Side-chain replacements in an antibody Fv directed at VapC

The target is the tRNA(fMet)-specific endonuclease VapC from Sphingomonadaceae. The site is a largely helical surface with adjoining loops and strands, and includes the N-terminus.

Target sequence: MADPVYLLDSNICIYVLEGGGSSLRDQIERCTPGEIVISSISYAEVMRGIPALEADKIEKAERFFDFFGVQEFSRAAALCYRDIPFKRGSFDRLIAAHALSLGLVVVTNNEDDFADVPGLKVENWTN

Starting Fv: VH: QVQLKESGPGILQPSQTLSLTCSFSGFSNKAYALVASWIRQPSGKGLEWLAHIDLFGDKRYNPSLKSRLKISKDTSNNQVFLKITSVDTADTATYYCVQAMMLYWGQGTSVTVSS VL: DIVLTQSPGSLAVSLGQRATISCRASESLEISGRDYLHWYQQKPGQPPKLLIYRASVLQSGIPDRFSGSGSRTDFTLTINPVEADDVATYYCQQKYEYPLTFGAGTKLEIK

Folding the sequences together gives this model.
């Protein structure tokens, strides 16, 4: 397994689970296993959005998260959050802090959501 | 440790259907194991990509053989399959399965199509 | 379809010398600063073995006398110094777009 390089944001996780476009899927498959990881913040958002009776969707999502690996939101990530510009009602701030703490590139479908975060590297794989 | 093993009929006759199986072992319960390509190599010649099944179950085929190829997988048994219909002597080759994200190759299985 | 042209077709090199193998792609293989070209070594009777991925990243367990360089359309595999165990055929492969394609191969021999 390679060292982590990329952190998927919550919307990318959802897009993949819904059968996202070929560009995103091809780029994921070009990566070496272990390079893509996911924040526990994104895990929480995605799983909260799946109705409890949708057992097949829950199982699919759990396999997806097991496939990439969920990174625990650490004290170091929490400290990085302190320096990120505030944005009410946004878990993107915590995801960005997590990526900064690990030195990872955020993968998103909307770079503008992260444009105000100093030092954050961002890529869009949905183009 | 990760291993891929191909199996097939060895020898078959023209017009028959070639059925190949790739068995994956040494993977934890991750979906990585069943992201696979099939690639063939005639003796002393280059490598030709045949088919791919992706992380999401979507399939891609070499356009020059597309109507003859069918790739599928069985997640329960950690297997990926390839069928080639209406085989001809030109289909004689060593057939490899490849774990497409780790780029690990099986040892290959030799297939001879003879009349 | 992306055509990969390898040169030379065969190469004879003395032990301890440098071997250089070229792969030229008919289109750029770059996405976001990364080049999706891989190098494989194949010894007789064996499957191909990954040496270098994404043009320049050395695969785990491969000696650092193997290196890859180049970008976009022009790529080079370098073996320095060449050892007896390096007698093999070397292939480049692109994973930029389907259909996936390979170079025709370069045979390395010891002179």
């Amino acid at each position: 397994m390679a060292d982590p390089v990329y952190l998927l944001d919550s919307n990318i996780c959802i897009y993949v689970l819904e059968g996202g476009g070929s560009s995103l899927r091809d780029q994921i498959e070009r990566c070496t296993p272990g390079e893509i990881v996911i924040s526990s913040i994104s895990y929480a958002e995605v799983m909260r959005g799946i109705p409890a009776l949708e057992a097949d969707k829950i199982e699919k999502a759990e396999r997806f998260f097991d496939f990439f690996g969920v990174q625990e939101f650490s004290r170091a990530a929490a400290l990085c959050y302190r320096d990120i510009p505030f944005k009410r009602g946004s878990f993107d701030r915590l995801i960005a802090a997590h990526a900064l703490s690990l030195g990872l590139v955020v993968v998103t479908n909307n770079e503008d959501d992260f444009a105000d975060v100093p030092g954050l590297k961002v890529e869009n794989w949905t183009n | 440790q990760v291993q891929l093993k191909e199996s097939g009929p060895g020898i078959l006759q023209p017009s028959q259907t070639l059925s190949l199986t790739c068995s994956f072992s040494g993977f934890s319960n991750k979906a990585y194991a069943l992201v696979a390509s099939w690639i063939r190599q005639p003796s002393g010649k280059g490598l030709e990509w045949l088919a791919h099944i992706d992380l999401f179950g979507d399939k891609r085929y070499n356009p020059s053989l597309k109507s003859r190829l069918k790739i599928s997988k069985d997640t329960s048994n950690n297997q990926v399959f390839l069928k080639i219909t209406s085989v001809d002597t030109a289909d004689t080759a060593t057939y490899y399965c490849v774990q497409a994200m780790m780029l690990y190759w099986g040892q290959g299985t030799s297939v001879t199509v003879s009349s | 379809d992306i055509v990969l042209t390898q040169s030379p077709g065969s190469l004879a090199v003395s032990l301890g010398q440098r071997a250089t193998i070229s792969c030229r792609a008919s289109e750029s293989l770059e996405i976001s600063g990364r080049d999706y070209l891989h190098w494989y070594q194949q010894k007789p009777g064996q499957p191909p073995k990954l040496l270098i991925y994404r043009a320049s990243v050395l695969q785990s367990g491969i000696p650092d006398r193997f290196s890859g360089s180049g970008s976009r359309t022009d790529f080079t595999l370098t073996i320095n110094p060449v050892e007896a165990d390096d007698v093999a055929t070397y292939y480049c492969q692109q994973k930029y777009e389907y259909p996936l394609t390979f170079g025709a191969g370069t045979k390395l021999e010891i002179k």

Residues are numbered sequentially along each chain, not by an antibody scheme. All structures and effects described here come from a prediction model, and real binding may differ. Each variant is compared with the parent, the best design up to that point.

1. Heavy A31V and D54H replace a CDR-H1 alanine resting on target Phe67 and a CDR-H2 aspartate close to the like-charged target Glu29. The predicted effect is strongly negative, and the parent stays. His54 hydrogen-bonds to Glu29 and packs against it and target Arg25, while Val31 lies on target Arg63 instead of Phe67. Branched valine may fit poorly, but the contacts do not explain so large a loss.

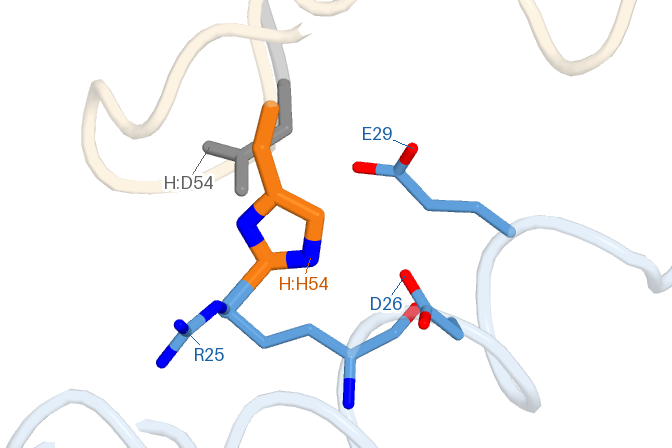
Heavy D54H near target Arg25, Asp26 and Glu29, with the old side chain gray, the new one orange and target residues blue. The close-ups each come from a single predicted structure, whose polar contacts are dashed; a bond that most other predictions lack is treated as absent in the text.

2. Heavy A31G removes the methyl group on target Phe67, and heavy D58Q replaces a CDR-H2 aspartate salt-bridged to target Arg25. The pair is predicted to be neutral and is not kept. Gly31 only grazes Phe67, and Gln58 hydrogen-bonds to Arg25, suggesting that an uncharged partner can serve this arginine.

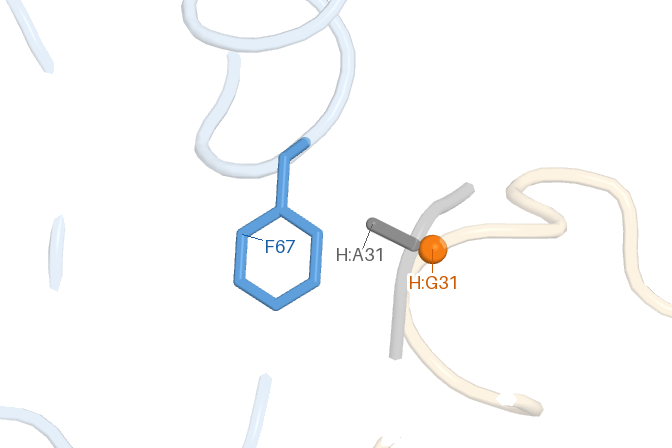
Heavy A31G beside target Phe67.

3. Heavy A100N alters a CDR-H3 alanine with no consistent target contact. The variant scores level with the parent, which is retained. Asn100 reaches target Pro33, but heavy Tyr32 leaves Pro33 and target Met1, and light Tyr36 loses its hydrogen bond to target Gln27. These changes may cancel.

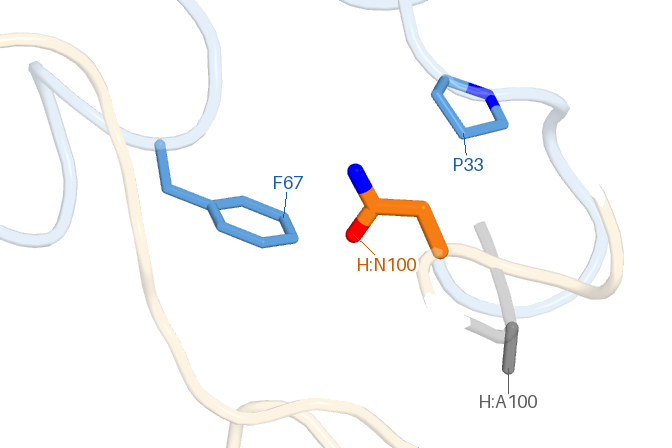
Heavy A100N near target Pro33 and Phe67, with the old binder superimposed on the new pose.

4. Heavy Y32E replaces a CDR-H1 tyrosine that packs on target Met1, Pro33 and Phe67 and hydrogen-bonds to the Phe67 backbone. Light Y98R replaces a CDR-L3 tyrosine that just brushes target Asp26 and Glu29. The result is a predicted gain, and this variant becomes the parent. Arg98 forms a salt bridge with Asp26, which heavy Arg60 relinquishes. Glu32 keeps only the packing on Phe67, and heavy Leu34 now meets target Arg63. Arginine plausibly suits the acidic patch, although neither replacement can be credited alone.

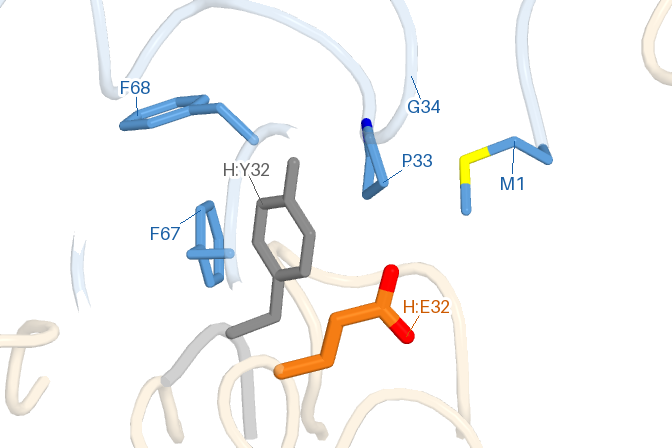
Heavy Y32E with target Met1, Pro33, Gly34, Phe67 and Phe68.

5. Light Q59F replaces a CDR-L2 glutamine in marginal contact with target Met1. This is expected to enhance affinity and is carried forward. Phe59 packs against Met1, probably because an aromatic ring offers methionine a better nonpolar surface than an amide does.

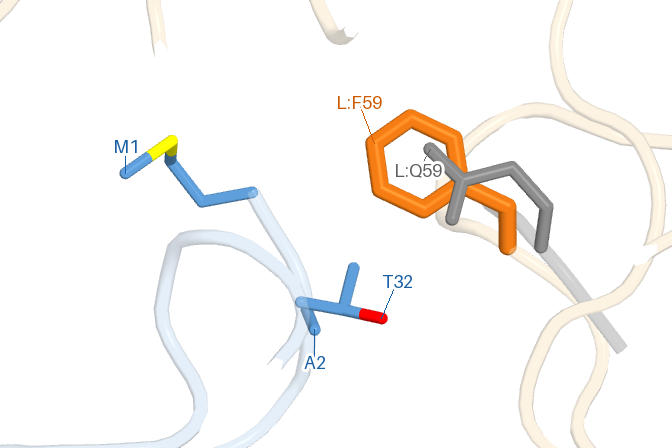
Light Q59F near target Met1, Ala2 and Thr32.

6. Heavy A31S changes the alanine now lying against target Arg63, Asp66 and Phe67, and light I31K changes a CDR-L1 isoleucine packed on target Arg30. Little change is predicted, and the parent stands. Ser31 preserves the packing and adds a hydrogen bond to the Arg63 backbone. Lys31 still lies on Arg30 but brings a like charge close, and heavy His52 loses its bond to target Glu29, possibly offsetting any benefit.

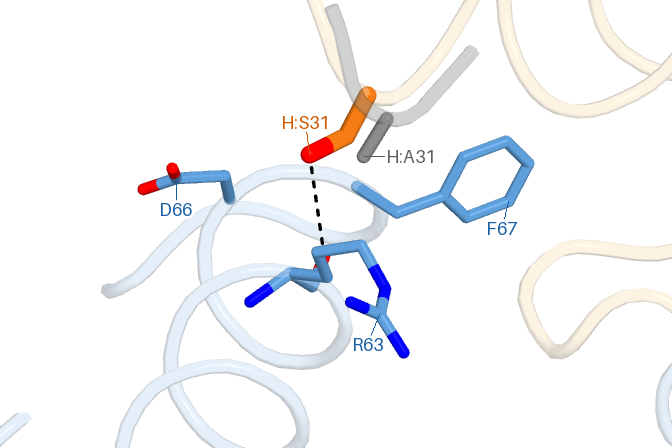
Heavy A31S with target Arg63, Asp66 and Phe67.

7. Heavy N29M replaces a CDR-H1 asparagine hydrogen-bonded to the backbone of target Asp66. Light R34I replaces a CDR-L1 arginine that packs on and hydrogen-bonds to target Tyr6 and forms a salt bridge with target Glu123. The variant scores below the parent and is dropped. Met29 packs on target Phe67, while Ile34 scarcely reaches Tyr6. Nonpolar side chains cannot reproduce the lost polar bonds, which likely explains the result, though each replacement's share is unknown.

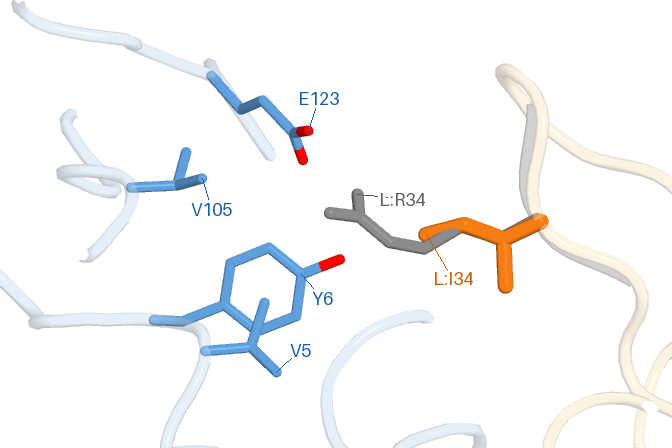
Light R34I near target Val5, Tyr6, Val105 and Glu123.

8. Light Y36P replaces a CDR-L1 tyrosine that hydrogen-bonds to target Gln27 and packs on target Arg30. Light Y53F removes the hydroxyl from a framework tyrosine lying on target Ala2, Thr32 and Glu35. The combination is predicted to be deleterious and is not adopted. Phe53 retains these contacts, whereas Pro36 touches Arg30 but loses Gln27. Proline, which lacks the ring's reach and constrains the backbone, is the likelier cause.

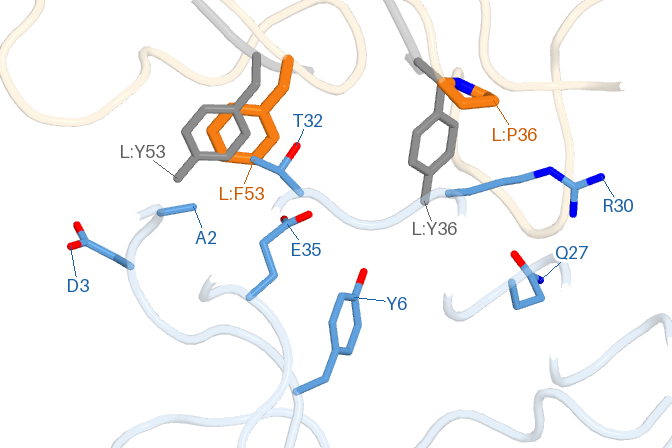
Light Y53F and Y36P with target Ala2, Tyr6, Gln27, Arg30, Thr32 and Glu35.

9. Light Y36R alone replaces the same tyrosine, the partner of target Gln27 and Arg30. A large predicted loss leaves the parent in place. Arg36 still packs on Arg30 and gains a hydrogen bond to target Tyr6 and a salt bridge with target Glu35, but loses Gln27. Added bonds thus guarantee nothing. Since proline also gives up the phenol ring, that ring may be what best suits this position.

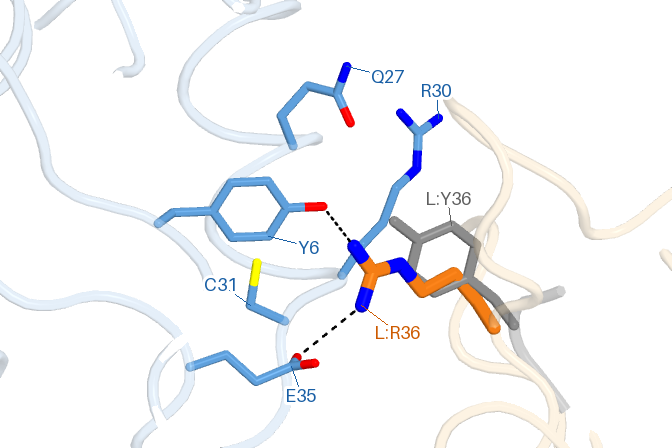
Light Y36R among target Tyr6, Gln27, Arg30, Cys31 and Glu35.

10. Light Y53W enlarges the ring lying on target Ala2, Thr32 and Glu35. It is expected to reduce affinity sharply and is discarded. Trp53 keeps Thr32 and Glu35 but loses Ala2. Across the interface, heavy Ala31 leaves target Asp66 and Phe67, and heavy Leu34 leaves target Arg63, suggesting that the bulky indole shifts the whole Fv.

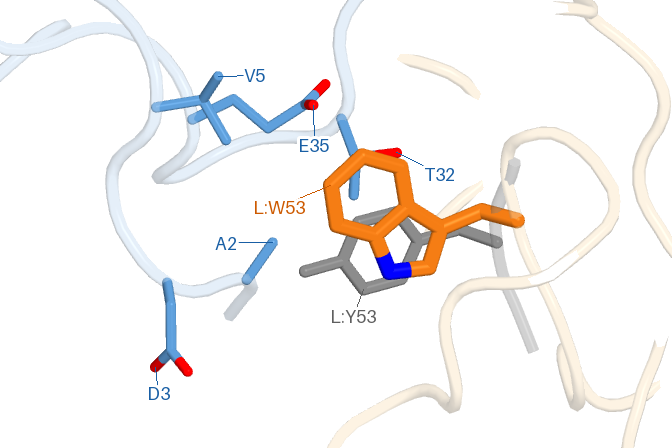
Light Y53W near target Ala2, Asp3, Val5, Thr32 and Glu35.

11. Light K95W replaces a CDR-L3 lysine that hydrogen-bonds to the backbone of target Glu29 and packs on target Arg30, and light R98N removes the salt bridge to target Asp26. The variant scores far below the parent and is set aside. The model cannot place it reliably, so its contacts are unknown. Removing two positive charges beside acidic residues, or adding tryptophan's bulk, could be responsible.

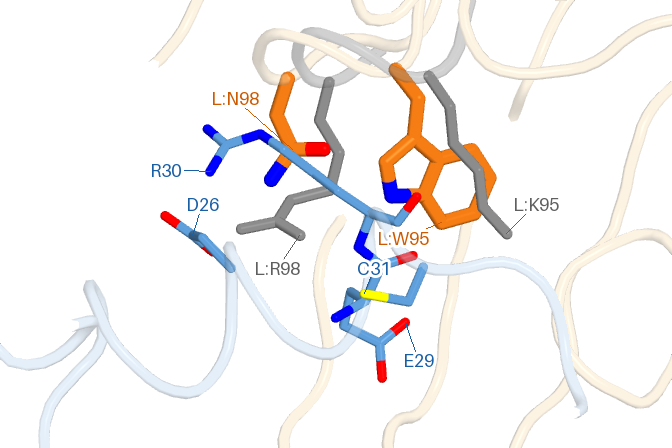
Light K95W and R98N with target Asp26, Glu29, Arg30 and Cys31.

12. Light Y53F alone changes the tyrosine on target Ala2, Thr32 and Glu35. The predicted effect is neutral, and the parent is unchanged. Phe53 makes the same contacts, so the hydroxyl appears dispensable, which points to Y36P as the source of the loss in variant 8.

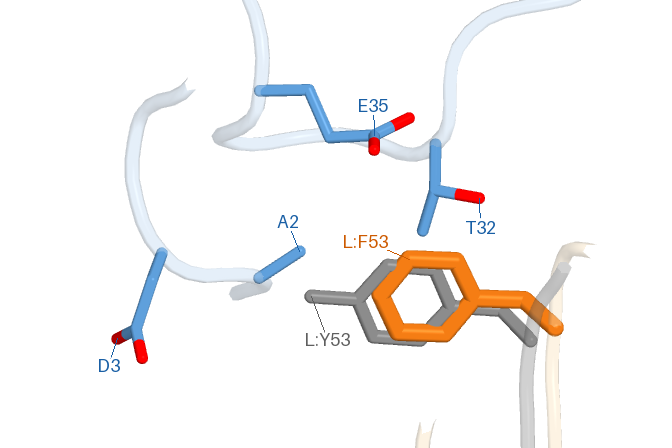
Light Y53F beside target Ala2, Asp3, Thr32 and Glu35.

13. Heavy M101N replaces a CDR-H3 methionine packed on target Glu29, Pro33 and Phe67, and light Y53N replaces the tyrosine on target Ala2, Thr32 and Glu35. Together they are predicted to be beneficial, giving a new parent. Asn101 stays on Pro33 and hydrogen-bonds to the backbone of target Glu29 and Cys31, while light Lys95 loses its bond to Glu29. Asn53 hydrogen-bonds to Thr32 and Glu35, and light Phe59 extends onto Ala2. Compact amides probably suit this loop's polar groups, but their separate contributions are unresolved.

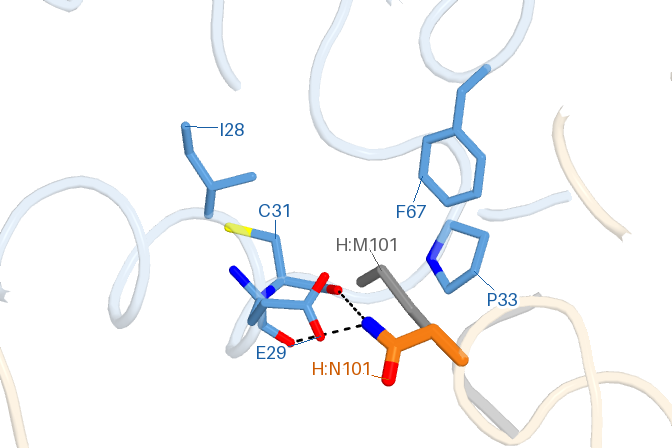
Heavy M101N with target Ile28, Glu29, Cys31, Pro33 and Phe67.

14. Heavy A100F replaces an alanine that skims target Pro33, and light R54S replaces a CDR-L2 arginine salt-bridged to target Glu35. The variant scores about the same as the parent and is not kept. Phe100 packs on target Met1, Pro33 and Phe67. Ser54 nearly loses Glu35, but light Arg34 takes up the salt bridge. Lost CDR-H1 contacts with target Arg63 and Asp66 may offset the new packing.

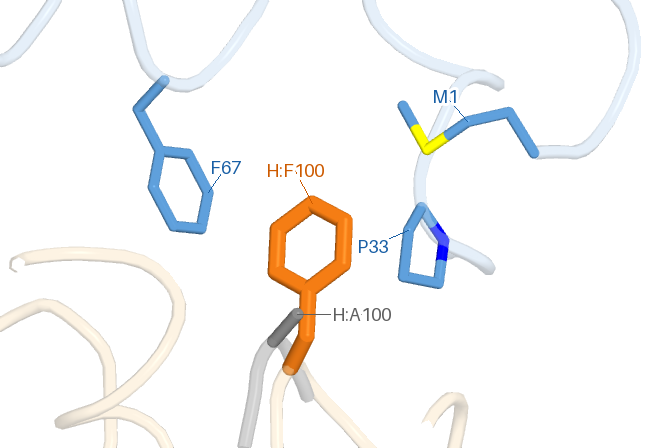
Heavy A100F against target Met1, Pro33 and Phe67.

The best design is variant 13, carrying heavy Y32E and M101N and light Y53N, Q59F and Y98R. It scores far above the starting Fv, and its interface is predicted with confidence.

Final Fv: VH: QVQLKESGPGILQPSQTLSLTCSFSGFSNKAEALVASWIRQPSGKGLEWLAHIDLFGDKRYNPSLKSRLKISKDTSNNQVFLKITSVDTADTATYYCVQANMLYWGQGTSVTVSS VL: DIVLTQSPGSLAVSLGQRATISCRASESLEISGRDYLHWYQQKPGQPPKLLINRASVLFSGIPDRFSGSGSRTDFTLTINPVEADDVATYYCQQKYERPLTFGAGTKLEIK

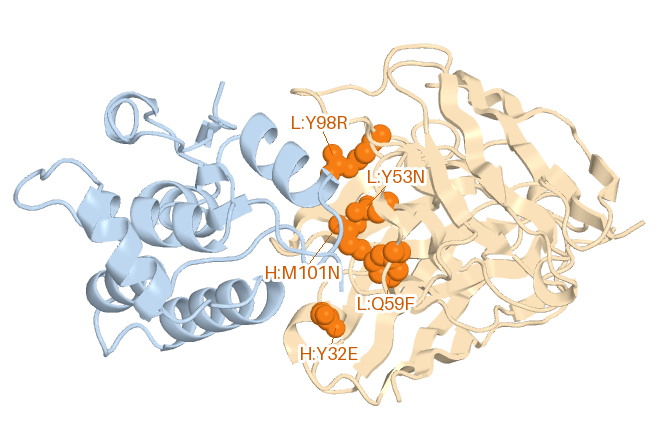
The final complex, with the target pale blue, the binder pale orange and side chains that differ from the start as orange spheres.

Against this target, the predictions favor nonpolar cover for the hydrophobic patches. The clearest case is an aromatic ring at light 59 on target Met1. Heavy Leu55 on target Phe64, Phe67 and Phe68, and heavy Phe56 on target Val16 and Arg25, also contribute contacts but are untested. Along the target loop from Cys31 to Glu35, small hydrogen-bonding side chains at heavy 101 and light 53 are favored as a pair.

On the light chain, the predictions favor Tyr36 against target Gln27 and Arg30. With evidence only from paired replacements, they also favor Arg98 at target Asp26, Arg34 at target Tyr6 and Glu123, and Lys95 beside target Arg30. Heavy 31 appears to tolerate glycine, alanine or serine, and heavy 100 accepts varied side chains without evident gain. The predictions disfavor tryptophan at light 53, arginine and probably proline at light 36, and the pairs heavy A31V with D54H, heavy N29M with light R34I, and light K95W with R98N.